Engineer: The target is tumor necrosis factor alpha-induced protein 8-like protein from Demospongiae, and the site is a mostly helical surface.

Target sequence: MASSGFSSHNLSLRVQKKVLGKLSNKTLAKSFVDDELSQLLDTLHLILSKEFESSDVRSEKIVKNLIKIIVKLGILYKNNQFNDEELQLGIQLRKKLRNAALTIISFYEVDFSYDPVYLISLVSEINELLHKIVERHLTQKSHARINSFTDVFQNKELLDKVFLPDGDYHSHLATISKAFDKVVESEW

Starting 93-residue minibinder: SKVDKKEMDKKVEAVKKEIDKLHADAKKNPRIDKDDMDALSWLKRQIKKIANYLLEALRKGSGDTDKELLKLFFDILFLAGKFKKLVKAYENQ

The predicted pose of the binder on its target:
Amino acid sequence: MASSGFSSHNLSLRVQKKVLGKLSNKTLAKSFVDDELSQLLDTLHLILSKEFESSDVRSEKIVKNLIKIIVKLGILYKNNQFNDEELQLGIQLRKKLRNAALTIISFYEVDFSYDPVYLISLVSEINELLHKIVERHLTQKSHARINSFTDVFQNKELLDKVFLPDGDYHSHLATISKAFDKVVESEW
Amino acid sequence: SKVDKKEMDKKVEAVKKEIDKLHADAKKNPRIDKDDMDALSWLKRQIKKIANYLLEALRKGSGDTDKELLKLFFDILFLAGKFKKLVKAYENQ
Repeated sequence: MASSGFSSHNLSLRVQKKVLGKLSNKTLAKSFVDDELSQLLDTLHLILSKEFESSDVRSEKIVKNLIKIIVKLGILYKNNQFNDEELQLGIQLRKKLRNAALTIISFYEVDFSYDPVYLISLVSEINELLHKIVERHLTQKSHARINSFTDVFQNKELLDKVFLPDGDYHSHLATISKAFDKVVESEW
Repeated sequence: SKVDKKEMDKKVEAVKKEIDKLHADAKKNPRIDKDDMDALSWLKRQIKKIANYLLEALRKGSGDTDKELLKLFFDILFLAGKFKKLVKAYENQ
């Protein structure tokens, strides 16, 4: 019921401190994980906590790995560490993320459009792009973190439960879909 | 209640034709890249899947209520609206 001890904002702050050594303030944390992204990640944590049943630790670890990659990519980008090829891969990554967001909005609004094979294929491409973007910059531990959260989004049994019409997660999907609408419309 | 099935059939066929034309035009547009086209192609497939189901239900019967037929019709309009918005956005990027 209440996995209310979890906070994507606080976790993002801890990750930033560790990556930068000493200290980022709250304003810097919000520049990598803003209010909408924090709400999405908190909602993801709620879904995974229920599906992993007794393991808030497992769901928290998945979301933590995702936050670590987001923060590390943000720091690399802000410090101009990506070469031209990696910047092109980043453009492709943004478009694949946008396409995945579009499918999730569609699955929620039009259950007849549910197509887990297509979403899984988009996540597979996102996984490949992430591995290529970080290859020169991050360690093998970060490659494992990427796989840990993309594996979750490629689990068809989980997707079937999450997107079940009138299922346990319909209100969670409403929250996710609304946030994705803002992201999709603002980047157009 | 007020589902005019012949009029709905005509509207669904018009949406299919419009989406086919917009998709073909987008394919020729150099501002619209492969990732953009993948999204538009997926939307077209979903629109056509739902439209073909609804057209069969209107023409041959399926046991669907007028409320269920209207839901399918508005689902088609929702996805078609997304398709048109994306084409516009992609043309302007």

Analyst: Every structure and outcome here is computed from models of the complex rather than measured. The binder engages mainly through helices 2 and 3. Its D33, D35 and D36 face the target's basic K95, K96 and R98, while its W42 lies against target T103, S106, F107, D115 and Y118.

Engineer: Does D33A/D35R/A89S undermine what the starting design already does well?

Analyst: Yes, severely, by prediction. No reliable pose emerges. Binder D33, in a loop, and D35, in helix 2, originally pair with target K95 and K96, while A89 touches target W188. Removing both acids and adding arginine plausibly turns attraction into repulsion, though serine's share is unknown.

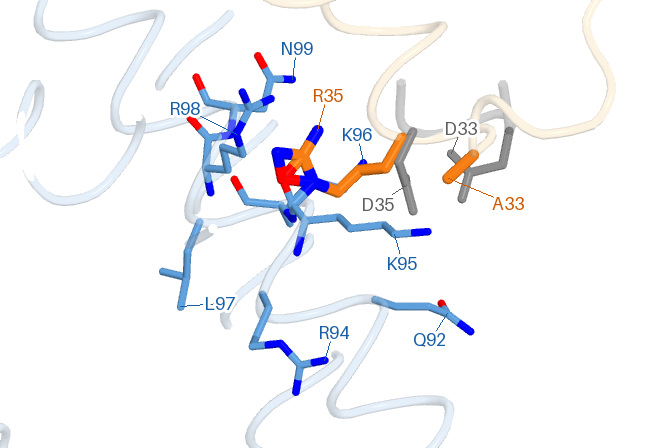
D35R and D33A near target K95 and K96, with old side chains gray, new ones orange and target residues blue. The close-ups each come from a single predicted structure, whose polar contacts are dashed; the discussion ignores those that don't recur across predictions.

Engineer: Is the interaction likely to be reinforced by W42Y/R45I/K85S?

Analyst: No, likely badly undermined, with no dependable pose. Tyrosine may cover less of the target around F107 than tryptophan, and serine cannot replace K85's salt bridge to target E185. Binder R45 has no stable contact to lose.

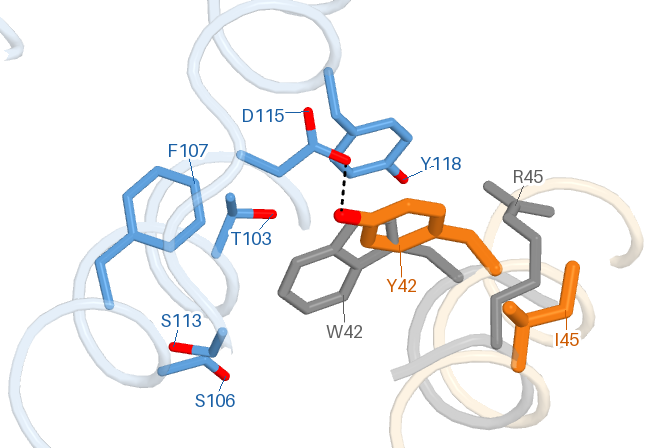
W42Y and R45I beside target F107, D115 and Y118.

Engineer: What is the expected binding outcome of L43R/K49N?

Analyst: Probably diminished binding. In helix 2, L43 rests on target L102 and K49 hydrogen-bonds to the backbone of target F112. Neither replacement holds a contact, and the binder sits differently.

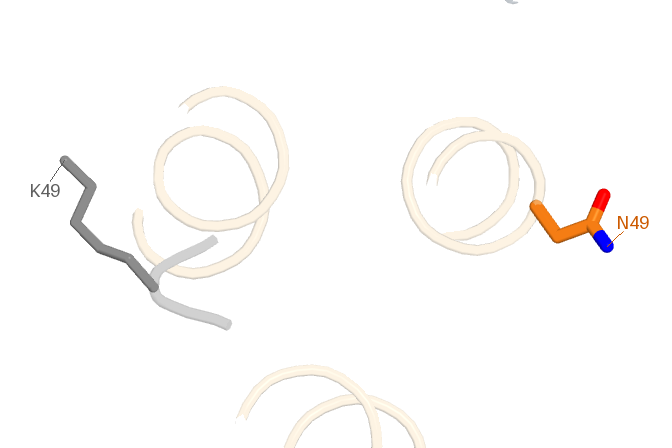
K49N, with the old binder laid onto the new pose and no target residue close enough to draw.

Engineer: By your best estimate, does F78M strengthen, weaken or preserve binding?

Analyst: Preserves it, by this estimate, so the starting design remains the incumbent. Methionine in helix 3 keeps target E109 but loses V110, while binder K82 switches its salt bridge from target D181 to E109.

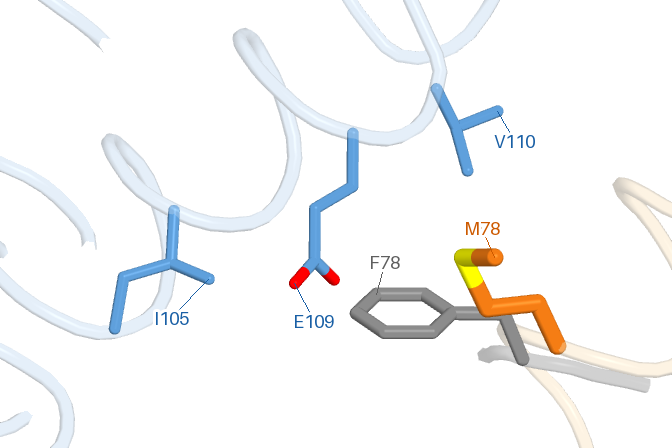
F78M beside target I105, E109 and V110.

Engineer: What happens to binding in the L43A/Y53W/K82E candidate?

Analyst: It likely drops sharply, and no credible pose remains. Alanine offers target L102 less surface, tryptophan adds bulk beside target F112, and glutamate could repel target D181, the lysine's partner. Any of these may contribute.

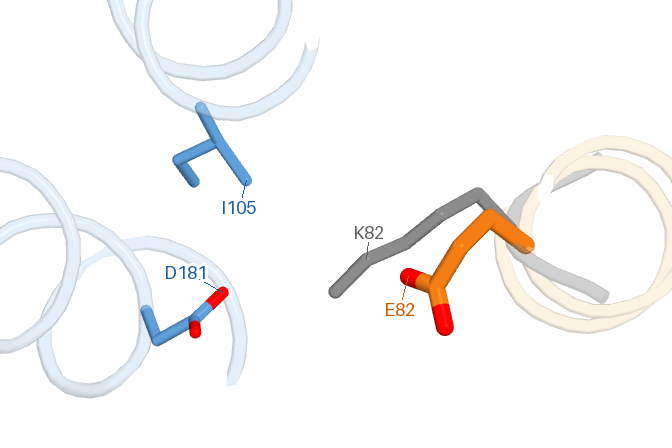
K82E near target I105 and D181, with the candidate laid onto the earlier pose.

Engineer: Does L86I make this a better binder?

Analyst: Yes, it is predicted to, and it becomes the incumbent. This helix 3 residue keeps target W188 but leaves L102. Binder D36 gains packing and a hydrogen bond with W188, giving up its bridge to target K95. The benefit may come from that rearrangement.

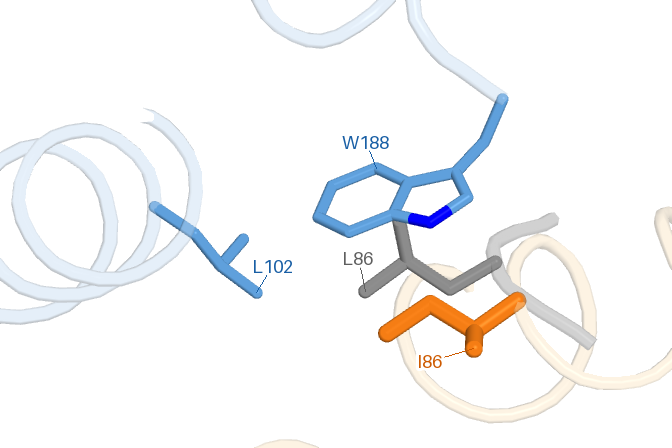
L86I with target L102 and W188.

Engineer: Does F78W/A89L undermine what the incumbent does well?

Analyst: No, the prediction is that it builds on it, and both substitutions carry forward. The larger ring at 78 adds target I105 and S106 to E109 and V110, while L89 stays on target W188. Broader packing may explain the gain, though neither substitution is isolated.

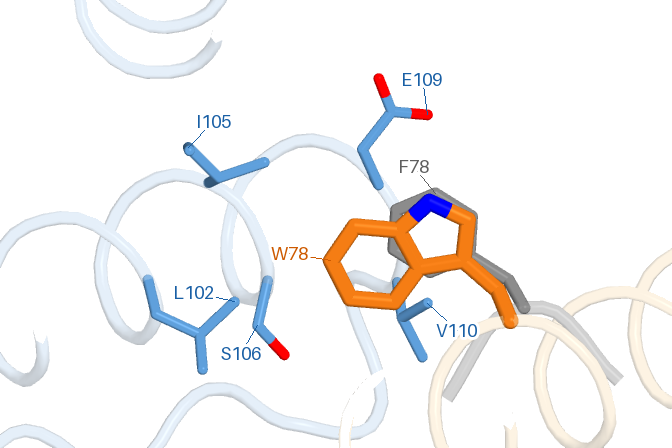
F78W with target I105, S106, E109 and V110.

Engineer: Is A39I/I50E/K71M likely to reinforce the interaction?

Analyst: No, it likely undermines it greatly. I39 reaches target N99 and Y118, which alanine only grazes. But E50 shifts from target F112 to V110, binder Y53 also leaves F112, and M71 loses lysine's hydrogen bond to the target's E109 backbone. Uncovering F112 may be costly.

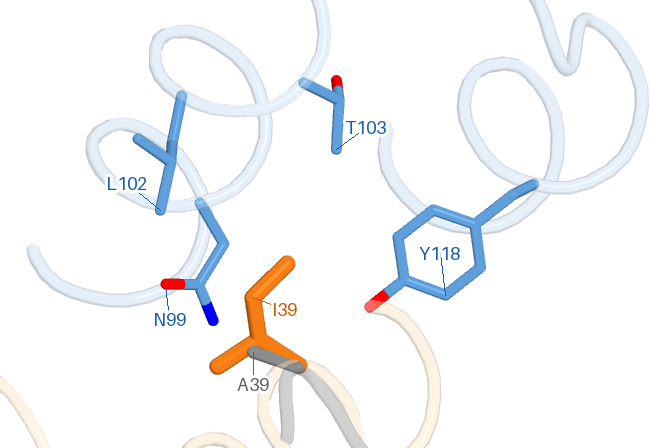
A39I among target N99, L102, T103 and Y118.

Engineer: What binding outcome do you expect from Q46K?

Analyst: Probably unchanged binding, so Q46 stays. Lysine in helix 2 retains target S113 and adds a salt bridge to D115, but binder D35 and D36 lose contacts with target K95, perhaps cancelling the benefit.

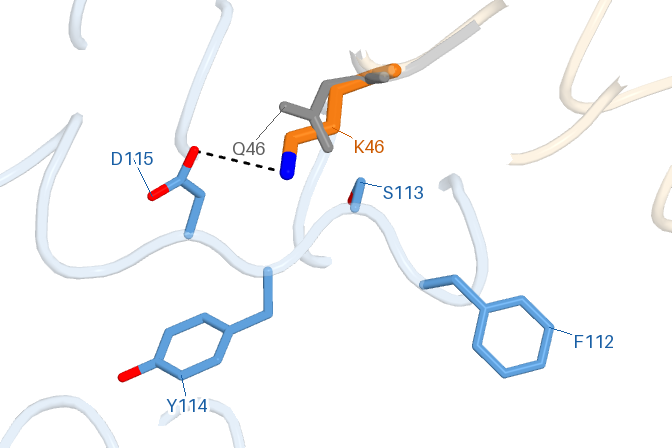
Q46K near target S113 and D115.

Engineer: Would you estimate that W42F/K71E strengthens, weakens or preserves binding?

Analyst: Weakens it greatly, by this estimate. F42 keeps most of tryptophan's packing but lacks the ring NH that bonds to target D115. E71 loses the backbone bond to target E109 and brings negative charge toward an acidic stretch. Their effects are not separated here.

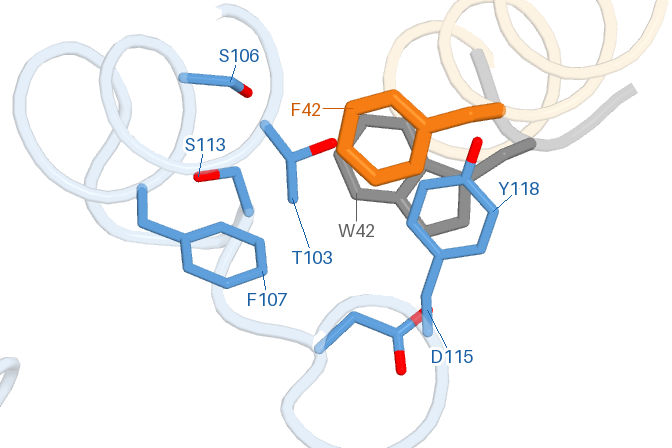
W42F with target T103, F107, D115 and Y118.

Engineer: What happens to binding with K49R/L79R/Y90W?

Analyst: It likely falls steeply, leaving no trustworthy pose. In the incumbent, K49 bonds to target F112, L79 covers target V110, and Y90 only brushes target K95. Placing a charge against nonpolar V110 is one possible cause.

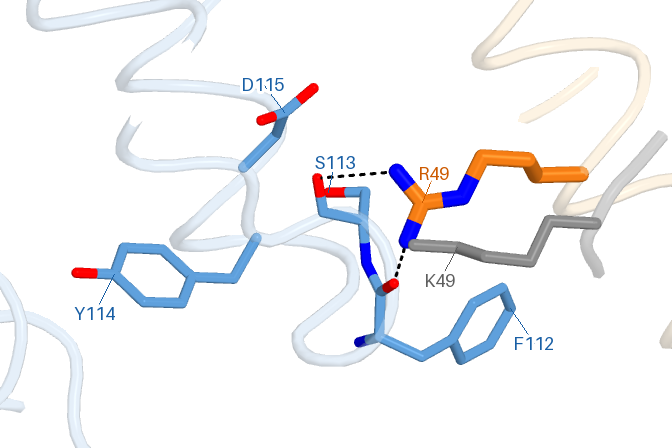
K49R beside target F112, S113 and Y114.

Engineer: Does D36Y/L72F make a better binder?

Analyst: No, it is predicted to be no different, and the incumbent stays. Y36 trades salt bridges with target K95 and R98 for packing against W188, perhaps an even exchange. In helix 3, F72 touches target F112 just as leucine does.

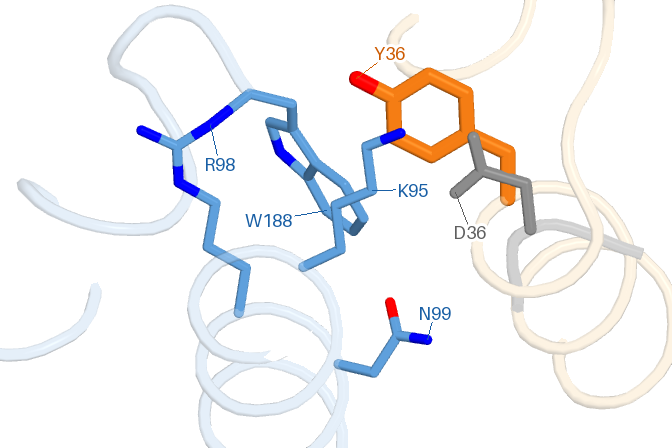
D36Y with target K95, R98 and W188.

Engineer: Does W42R/Y53N undermine the incumbent's strengths?

Analyst: Yes, heavily, in a prediction that yields no convincing pose. Helix 2 loses two aromatic side chains, one against target F107 and Y118, the other against F112. Polar replacements presumably suit those rings poorly.

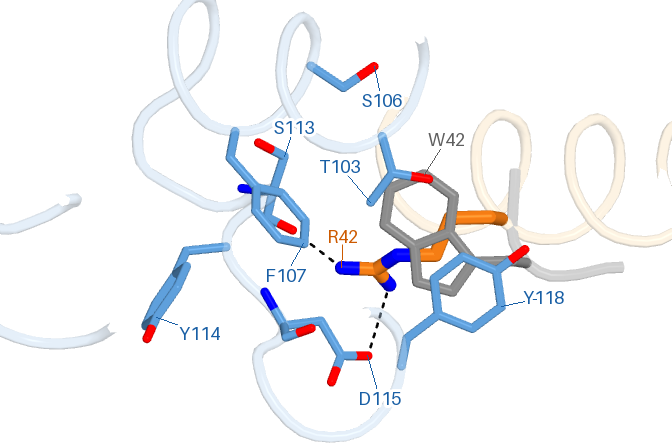
W42R near target F107, D115 and Y118.

Engineer: Is the interaction likely to be reinforced by D35Y/I86V?

Analyst: No, likely undermined. Y35 gains a hydrogen bond to target Q92 but forfeits the salt bridge to K96, and the shorter V86 no longer reaches target W188. Either loss could matter.

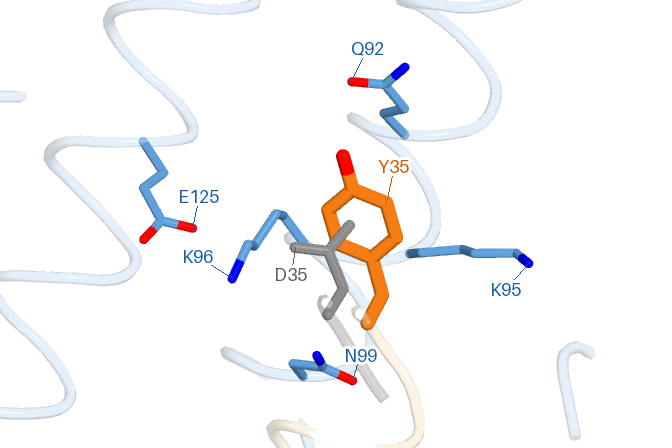
D35Y among target Q92, K95, K96 and N99.

Engineer: What is the expected outcome of Q46L/K49E/K85R?

Analyst: Probably diminished binding. L46 keeps target S113, and R85 keeps target E185 and W188. However, E49 loses the backbone bond to target F112, and binder D35 and D36 let go of target K95, which may outweigh new contacts elsewhere.

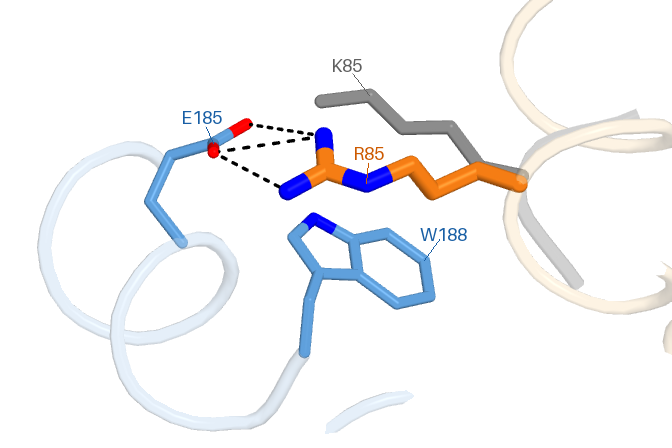
K85R with target E185 and W188.

Engineer: By your estimate, does W42F/L72F/D75F strengthen, weaken or preserve binding?

Analyst: Strengthens it, by this estimate, and all three are kept. Where D75 touches only target V110, F75 also covers I105, S106 and E109. F72 adds target V110 to F112. F42 gives up target S106 and D115 but gains L102, and binder Q46 now hydrogen-bonds to target S106 and S113. Since W42F and L72F each appear earlier in candidates that bring no gain, D75F may be decisive, but it is never tested alone.

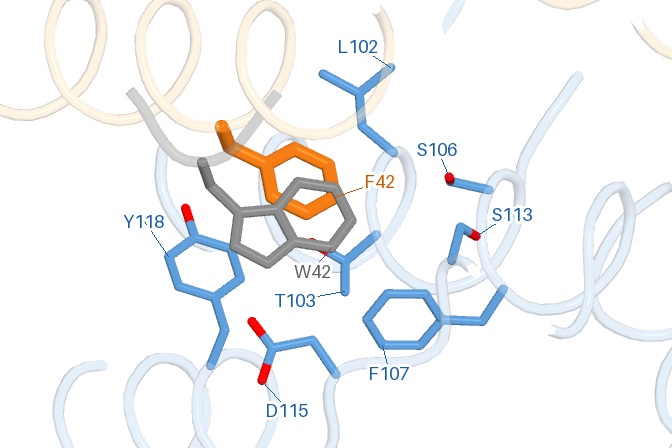
W42F with target L102, T103, F107 and Y118.

Engineer: Which design is best overall?

Analyst: The one carrying W42F/L72F/D75F/F78W/L86I/A89L, predicted to be far better than the start, with a confidently modelled interface.

Its sequence: SKVDKKEMDKKVEAVKKEIDKLHADAKKNPRIDKDDMDALSFLKRQIKKIANYLLEALRKGSGDTDKELLKFFFFILWLAGKFKKIVKLYENQ

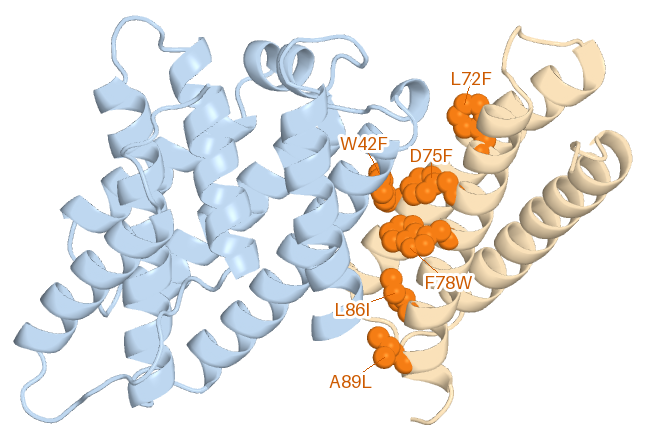
The final complex, with the target pale blue, the binder pale orange and side chains that differ from the start as orange spheres.

Engineer: What does this target want from a binder?

Analyst: The predictions favor aromatic side chains at binder positions 72, 75 and 78, covering target L102, I105, V110 and F112. They also favor a ring at 42 against target F107 and Y118, and acids at 33 and 35 facing target K95 and K96, while 36 tolerates tyrosine. Binder Q46 supplies hydrogen bonds, and K49 and Y53 hold target F112. Isoleucine is favored over leucine at 86, though it has no steady contact in the final complex.

The predictions disfavor candidates that put charges at nonpolar binder positions 42, 43, 50 or 79, replace K49, or turn K71 or K82 acidic. Those warnings come from combined substitutions, so each one's individual cost remains an inference.